The target is the Rieske domain-containing protein from Porphyromonas sp. COT-239 OH1446, possibly one domain of it: MPVHYELHLADPRFRPLSTPGGVVLITQAETSIDALGLGGLIVVRSPLEADRFFAYDLACPLERSREHRLHLDELEAVCETCHSHFDLLSGHGAPLSGPAESPLGRYRALYDRDRGVVSIRP
The starting binder is a nanobody, numbered sequentially along the chain: QVQLQESGGGLVQAGGSLRLSCAASGTTVSSNAMGWYRQAPGKEREFVATILRRGRTYYADSVKGRFTISRDNAKNTVYLQMNSLKPEDTAVYYCAVGRFYGGEFDGGGDYWGQGTQVTVSS

This is the structural model for those sequences.
Amino acid sequence: MPVHYELHLADPRFRPLSTPGGVVLITQAETSIDALGLGGLIVVRSPLEADRFFAYDLACPLERSREHRLHLDELEAVCETCHSHFDLLSGHGAPLSGPAESPLGRYRALYDRDRGVVSIRP
Amino acid sequence: QVQLQESGGGLVQAGGSLRLSCAASGTTVSSNAMGWYRQAPGKEREFVATILRRGRTYYADSVKGRFTISRDNAKNTVYLQMNSLKPEDTAVYYCAVGRFYGGEFDGGGDYWGQGTQVTVSS
């Protein structure tokens, strides 16, 4: 899926990412070049590695629809339709329970510490 | 109103053990994700461990195999058992409760204790 987004860590909307294990959702494009995959973006600050971020598609990999966005439940992504749960912390988006057998769509999260920006790319 | 009180910190020699406690009031530990974070002087606050409402646990790589998070729902208390302590474990340890980091921060979001000092001497 096309993905292009720049996440500025100084923005108050992204304050959860100042803490290891923090998670944010991105569902609205802000510039003409932004692309948010199929359902939007899930961005996680790794609790395991300093200055490491993970990015996933917010669409359920089983339902594969913009209309079936996942929601967050305690560091897991959960589909309200099929009730699958997915791990957010390992970087793989692996299914934990429910009917989905495929992991979350994954994107590269590239951190520029000097600029305080995380770039999300395919 | 939510209050978290850490205890059990202190001075210990390398290789020793401590058990930290976090007594909660104004919320129930079984109904929320609970976590431990730490902050050494001059460093950013670092994730240590979390226990989710359904009992799944996560640990930072630096503490895996040495630290164990647990809870006692009857006492409304979360514990961090710390074994094989190293000088680099020296920090203020914070207990936390909240909907960890989902971008659904509602202005009252995460609650932190005041912290307990752990000092590990060589």

The site on the target combines two strand stretches, Gly21 to Leu25 and Leu72 to Glu76, with nearby loops that contribute Pro16, Thr19, Pro20, Pro47 and Leu96. Much of it is greasy (Val23, Val24, Leu25, Leu72, Leu75), but acids sit among the hydrophobic residues: Asp73, Glu74, Glu76 and Asp87. Rieske domains are best known for holding an iron-sulfur cluster. Every structure and every binding effect described here is computed; none is measured. Each trial changes the incumbent, meaning the best design so far, which at the outset is the starting binder. The model gives that binder no reliable placement on the target.

Trial 1 is the mutation Phe100Lys, in CDR3 of the binder. With the starting binder not reliably placed, no contact can be assigned to Phe100. Think of Phe100Lys as a predicted downgrade to binding; the incumbent stays. Lys100 has no dependable placement either, so the contacts don't explain the result. Swapping a large aromatic for a charged chain may cost greasy surface.

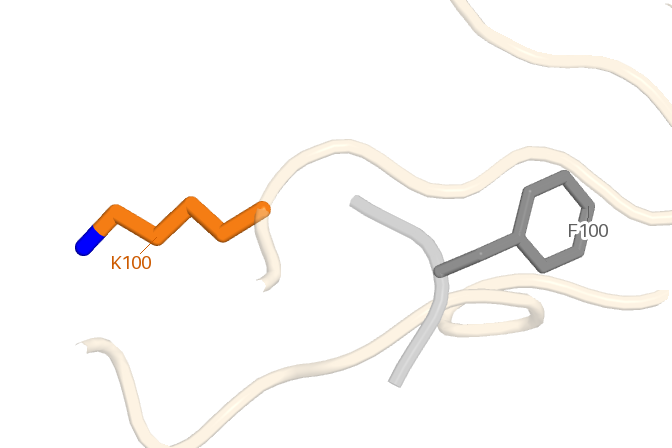
Close-up of Phe100Lys, with the old side chain in gray and the new one in orange, the old binder laid onto the new pose; no target residue (these would be blue) is close enough to be drawn. Only one of the repeated predictions is pictured each time, with dashes for its possible hydrogen bonds; a bond that most other predictions lack is treated as absent in the text.

Trial 2 is Leu52Tyr, in CDR2. Leu52 also starts without a trustworthy contact. Model output for Leu52Tyr: impaired binding to the target, so the mutation is dropped. Tyr52 is no better placed than the leucine was. One possible reason is size, since tyrosine is bulkier than leucine and carries a polar group.

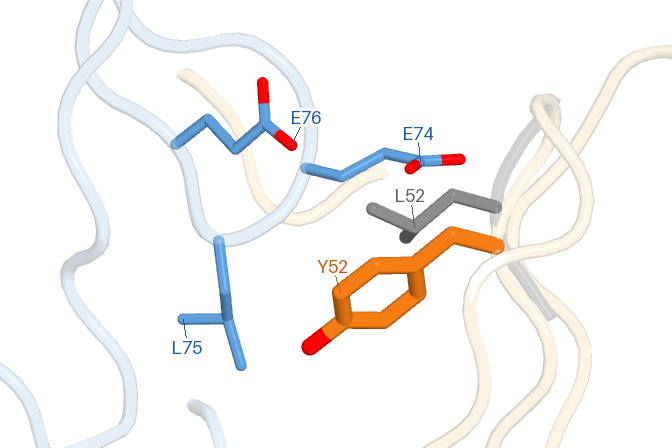
Close-up of Leu52Tyr, with target residues Glu74, Leu75 and Glu76.

Trial 3 is Gly107Phe, in CDR3. Gly107 has no side chain to offer, and its position against the target is uncertain. The Gly107Phe variant is predicted to gain a large amount of affinity for the target, and it becomes the incumbent. The model now places the binder with confidence, and Phe107 lies against the target's Leu75. A large aromatic ring on a greasy leucine is a plausible source of the gain.

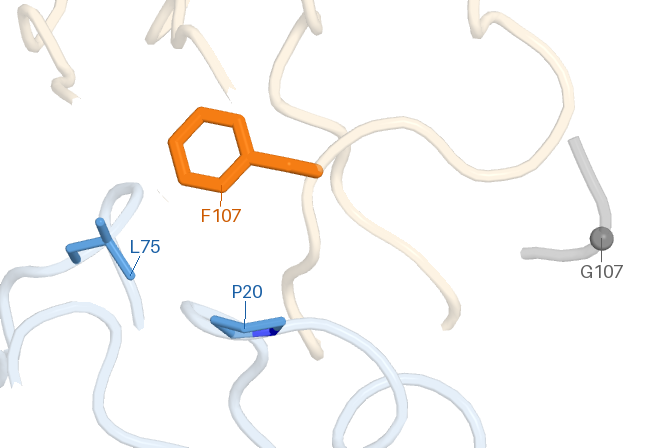
Close-up of Gly107Phe, the old binder laid onto the new pose, with target residues Pro20 and Leu75.

Trial 4 is Glu104Arg, in CDR3. In the incumbent, Glu104 rests on the target's Val24, and its side chain hydrogen-bonds to the backbone of Leu25. Probably, Glu104Arg leaves the binder binding the target more tightly, a plain predicted gain, and it is carried forward. Arg104 gives up that hydrogen bond but covers both Pro16 and Val24, while neighboring Gly103 forms a backbone-to-backbone hydrogen bond with Leu25. The longer side chain probably helps by covering more of the surface.

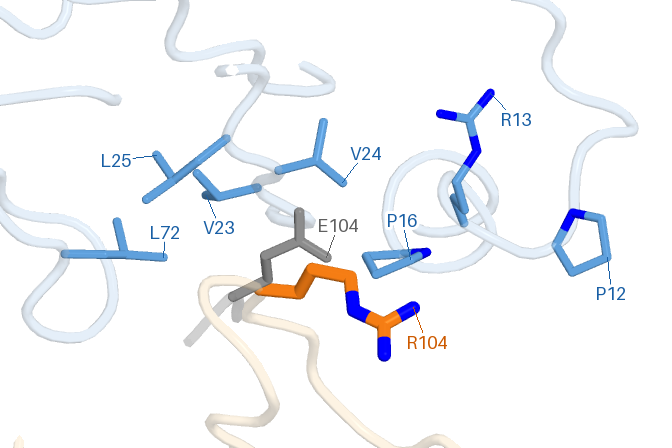
Close-up of Glu104Arg, with target residues including Arg13, Pro16, Val23, Val24 and Leu25.

Trial 5 is Gly103Phe, next door in CDR3. Gly103 holds Leu25 of the target through the backbone-to-backbone hydrogen bond just described. Against the target, the Gly103Phe variant is predicted to perform on par with the incumbent, which stays. The hydrogen bond survives, and the new ring also touches Leu25. That extra contact seems to add little, perhaps because the backbone does most of the work here.

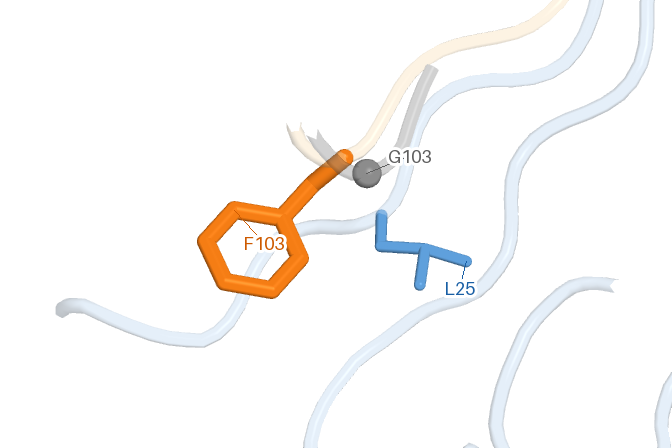
Close-up of Gly103Phe, with target residue Leu25.

Trial 6 is Arg104Lys. Arg104 covers the target's Pro16 and Val24. Arg104Lys is predicted to be neutral for binding, and the incumbent keeps its arginine. Lys104 still lies on Pro16, trades Val24 for Arg13, and its side chain hydrogen-bonds to the backbone of Arg13. Both residues are long and positively charged, which likely explains why one can stand in for the other.

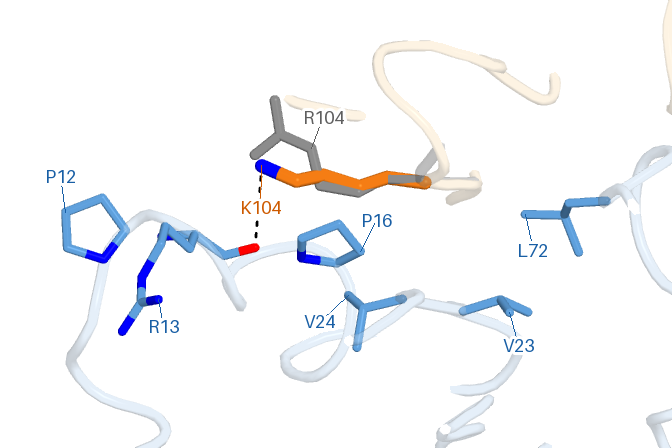
Close-up of Arg104Lys, with target residues including Arg13, Pro16, Val23 and Val24.

Trial 7 is Leu52His, in CDR2. Now that the pose is confident, Leu52 can be seen nestling against Glu74, Leu75 and Glu76 of the target. Think of Leu52His as a downgrade to binding, again by prediction; it is not kept. His52 gains a side-chain hydrogen bond to the backbone of Asp73 and still touches Glu76, but its contacts with Glu74 and Leu75 are gone. A more polar ring is probably a poor substitute for leucine beside Leu75.

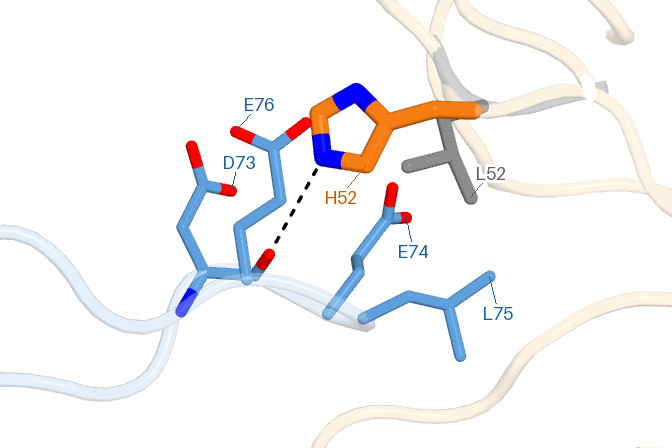
Close-up of Leu52His, with target residues Asp73, Glu74, Leu75 and Glu76.

Trial 8 combines Arg53Lys in CDR2 with Gly103Pro and Phe105Leu in CDR3. Arg53 forms a salt bridge with the target's Asp73, and its backbone hydrogen-bonds to Glu74. Gly103 has its backbone pairing with Leu25. Phe105 pairs backbone to backbone with Val23 and covers Val23, Glu74 and Leu75. Model output for the triple mutation: severely impaired binding to the target, so none of it is kept. The pose shifts. Lys53 bridges to Glu74 instead, Pro103 pairs with the backbone of Leu75, and Leu105 touches Pro47 and Leu75 but loses its pairing with Val23. Elsewhere, Ala33 lets go of Glu74 and Tyr37 of Thr19. Proline's rigidity and leucine's smaller size are both suspects, but the three changes cannot be separated.

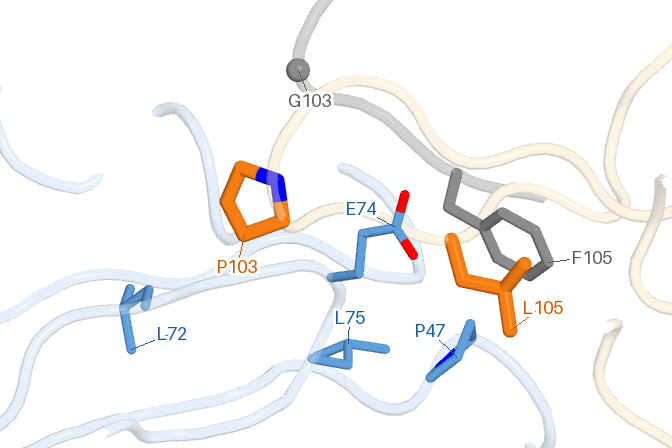
Close-up of Phe105Leu and Gly103Pro, the old binder laid onto the new pose, with target residues Pro47, Leu72, Glu74 and Leu75.

Trial 9 is Phe107Val. Phe107 lies against the target's Leu75. The Phe107Val variant is predicted to lose affinity for the target, and the phenylalanine stays. Val107 touches Thr19 and Gly21 instead of Leu75. Valine is hydrophobic but much smaller, so the likely cost is the broad greasy contact with Leu75.

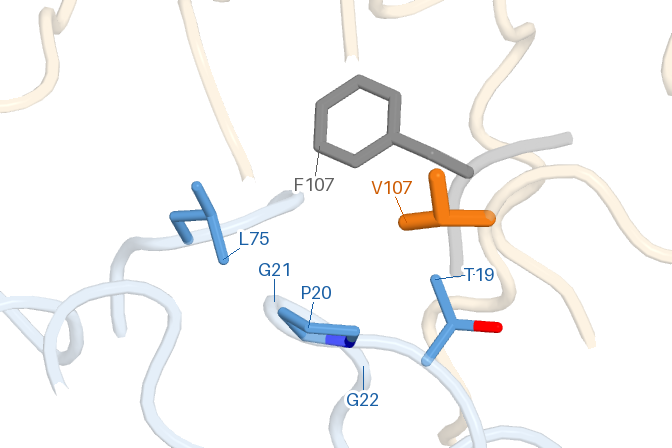
Close-up of Phe107Val, with target residues Thr19, Pro20, Gly21, Gly22 and Leu75.

Trial 10 combines Phe100Leu, Tyr101Arg and Gly103Leu, all in CDR3. Phe100 sits on the target's Leu72, Tyr101 has no steady contact, and Gly103 keeps its backbone pairing with Leu25. Probably, this trio leaves the binder binding the target more tightly, and all three mutations enter the incumbent. Leu100 still covers Leu72, Arg101 has no steady contact, and Leu103 keeps the pairing while adding side-chain contact with Leu25. The gain belongs to the set: Gly103Phe added a similar contact without a predicted benefit, so Leu103 cannot be given the credit.

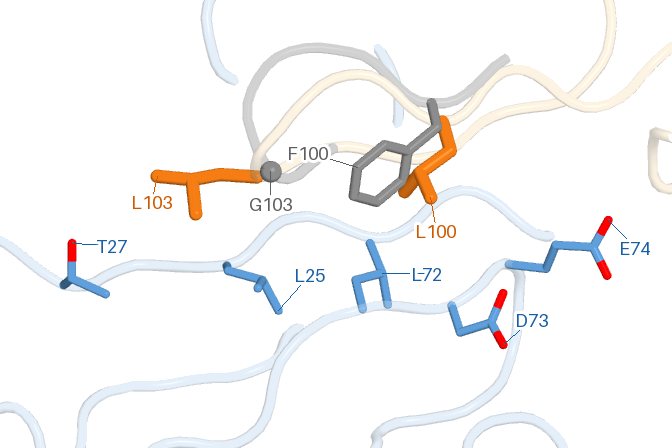
Close-up of Gly103Leu and Phe100Leu, with target residues Leu25, Thr27, Leu72, Asp73 and Glu74.

Trial 11 is Leu103Tyr. Leu103 touches the target's Leu25 and pairs with its backbone. Against the target, the Leu103Tyr variant is expected to perform on par with the incumbent, which stays. Tyr103 keeps both interactions. With the backbone link intact, the choice of side chain seems to matter little.

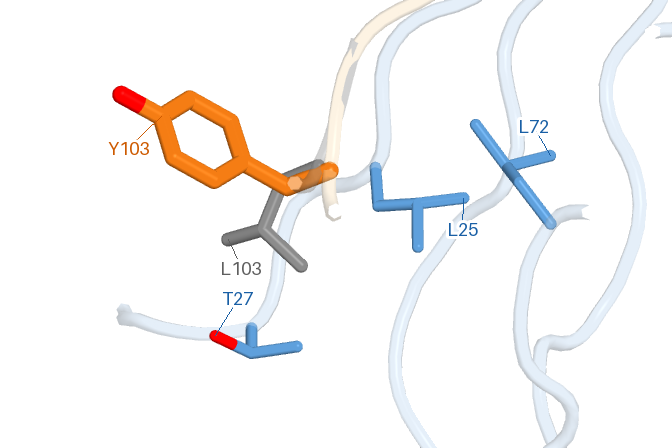
Close-up of Leu103Tyr, with target residues Leu25, Thr27 and Leu72.

Trial 12 is Gly109Val, further along CDR3. Gly109 makes no steady contact with the target. Gly109Val is predicted to be strongly unfavorable for binding, and the glycine stays. Val109 reaches Thr19, but the pose shifts: Ala33 loses its packing against Glu74, Leu52 comes away from Leu75, and Leu103 loses its backbone pairing with Leu25. Glycine is small and flexible, so a bulkier residue probably disturbs the loop.

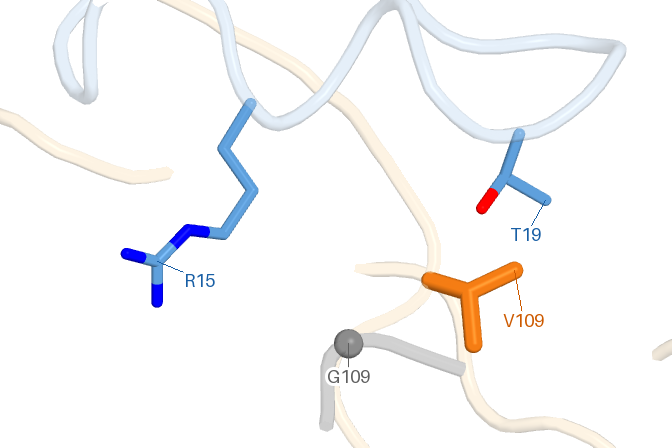
Close-up of Gly109Val, with target residues Arg15 and Thr19.

Trial 13 is Leu103His. The incumbent's Leu103 is still paired with the target's Leu25 and resting on it. Think of Leu103His as a neutral edit for binding, as far as the model can tell; the leucine stays. His103 preserves both interactions, and Arg54 in CDR2 picks up a salt bridge with Asp73. Even that added bridge brings no predicted gain, and the contacts don't show why.

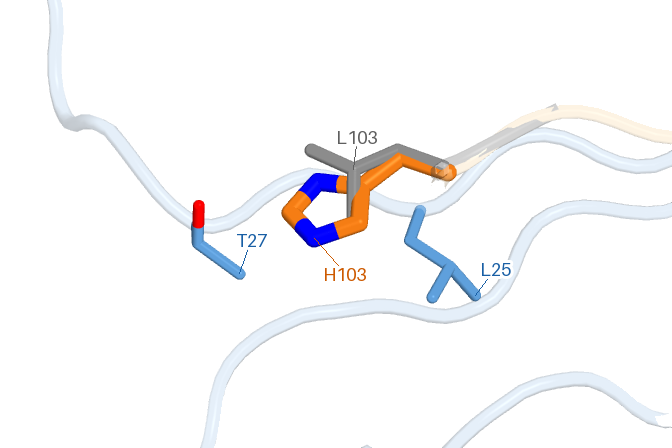
Close-up of Leu103His, with target residues Leu25 and Thr27.

Trial 14 combines Arg104Pro, Phe105Gly and Asp106Ala in CDR3. Arg104 covers Arg13 and Pro16 of the target. Phe105 pairs with the backbone of Val23 and covers Val23, Glu74 and Leu75. Asp106 touches Pro16. Model output for this triple: heavily impaired binding to the target, and the incumbent stands. The model can no longer place any of the three residues reliably. The set removes a long charged chain and a large aromatic one together, which probably strips away much of the loop's grip, though no single change can be blamed.

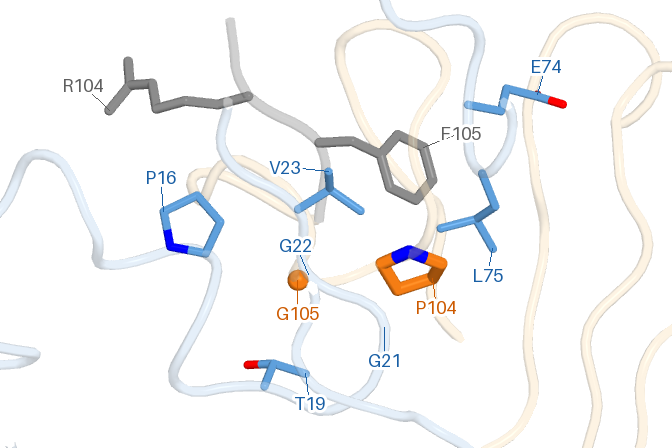
Close-up of Phe105Gly and Arg104Pro, the variant laid onto the earlier design's pose, with target residues including Pro16, Val23, Glu74 and Leu75.

Trial 15 is Arg56Gln, in CDR2. Arg56 forms a salt bridge with the target's Glu76 and lies on Leu96. The Arg56Gln variant is predicted to lose affinity for the target, so the arginine stays. Gln56 has only a marginal contact with Asp87. Arg54 takes up a salt bridge with Glu76, while Tyr37 loses its contact with Thr19. Glutamine is uncharged and cannot replace the lost bridge, and Arg54 apparently does not make up for it.

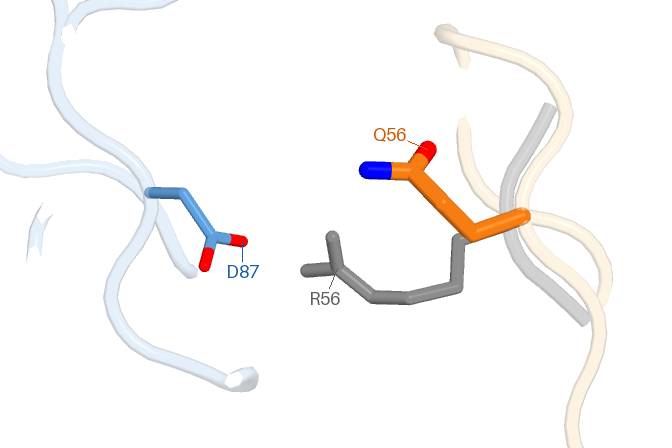
Close-up of Arg56Gln, the old binder laid onto the new pose, with target residue Asp87.

Trial 16 is Asp110His, near the end of CDR3. Asp110 has no steady contact with the target. Probably, Asp110His leaves the binder binding the target much less tightly, and it is not kept. His110 makes no steady contact either, yet the whole pose is different. The contacts don't explain this; losing a negative charge may upset the loop itself.

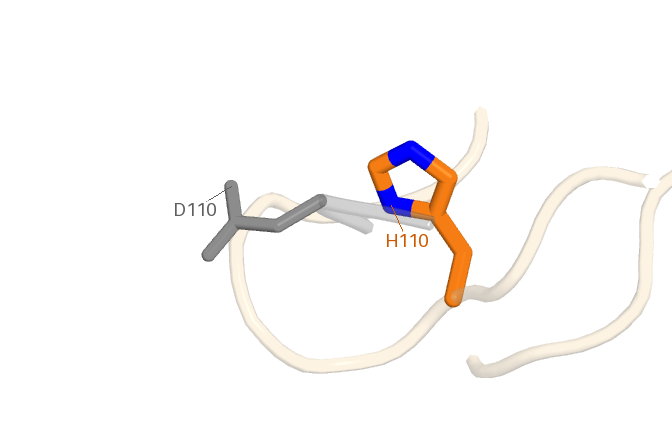
Close-up of Asp110His, the old binder laid onto the new pose; no target residue is close enough to be drawn.

Trial 17 is Phe107Tyr. Phe107 rests on the target's Leu75, as before. Against the target, the Phe107Tyr variant is predicted to perform far worse than the incumbent, which keeps its phenylalanine. The binder lands in a different pose, and Tyr107 has no steady contact. Tyrosine is the same ring with a polar hydroxyl added, and that polarity may be what this greasy spot tolerates poorly.

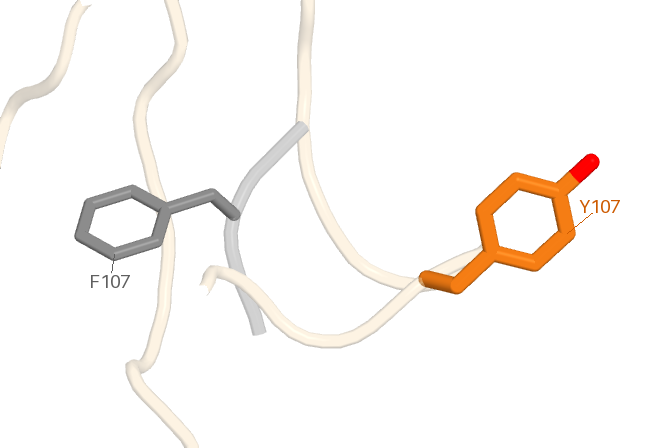
Close-up of Phe107Tyr, the old binder laid onto the new pose; no target residue is close enough to be drawn.

The best design overall is the incumbent from trial 10, which carries Phe100Leu, Tyr101Arg, Gly103Leu, Glu104Arg and Gly107Phe and is predicted to bind far better than the starting binder: QVQLQESGGGLVQAGGSLRLSCAASGTTVSSNAMGWYRQAPGKEREFVATILRRGRTYYADSVKGRFTISRDNAKNTVYLQMNSLKPEDTAVYYCAVGRLRGLRFDFGGDYWGQGTQVTVSS

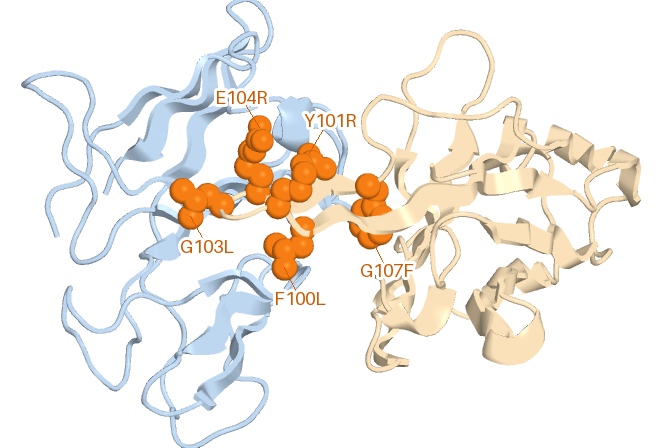
The whole final complex, with the target in pale blue, the binder in pale orange, and the side chains that differ from the start as orange spheres.

What the predictions favor on this target is a greasy CDR3 held by backbone pairing, flanked by positive charge from CDR2. Position 107 is the clearest case: phenylalanine on Leu75 is strongly preferred to glycine, valine or tyrosine, so the spot wants a side chain both large and nonpolar. Position 52 favors leucine, also against Leu75, over tyrosine or histidine. At 104, a long, positively charged residue near Pro16 does well, and arginine and lysine look interchangeable. At 103, what seems to count is the backbone link to Leu25, since leucine, tyrosine and histidine come out level.

In CDR2, arginine at 56 suits the acidic Glu76, and losing its charge is predicted to cost affinity. Arg53 sits similarly close to Asp73 and Glu74, but it was changed only alongside other residues, so its own weight is unknown. The same doubt covers Phe105, which spans Val23, Glu74 and Leu75: both sets that replaced it fared far worse, but neither isolates it. Leucine at 100 keeps the contact with Leu72, though its share of the gain is equally unclear.

The predictions also advise leaving Gly109 and Asp110 alone. Neither makes a steady contact with the target, yet changing either one disturbs the pose and brings a large predicted loss. A residue that touches nothing can still matter to how the loop is presented.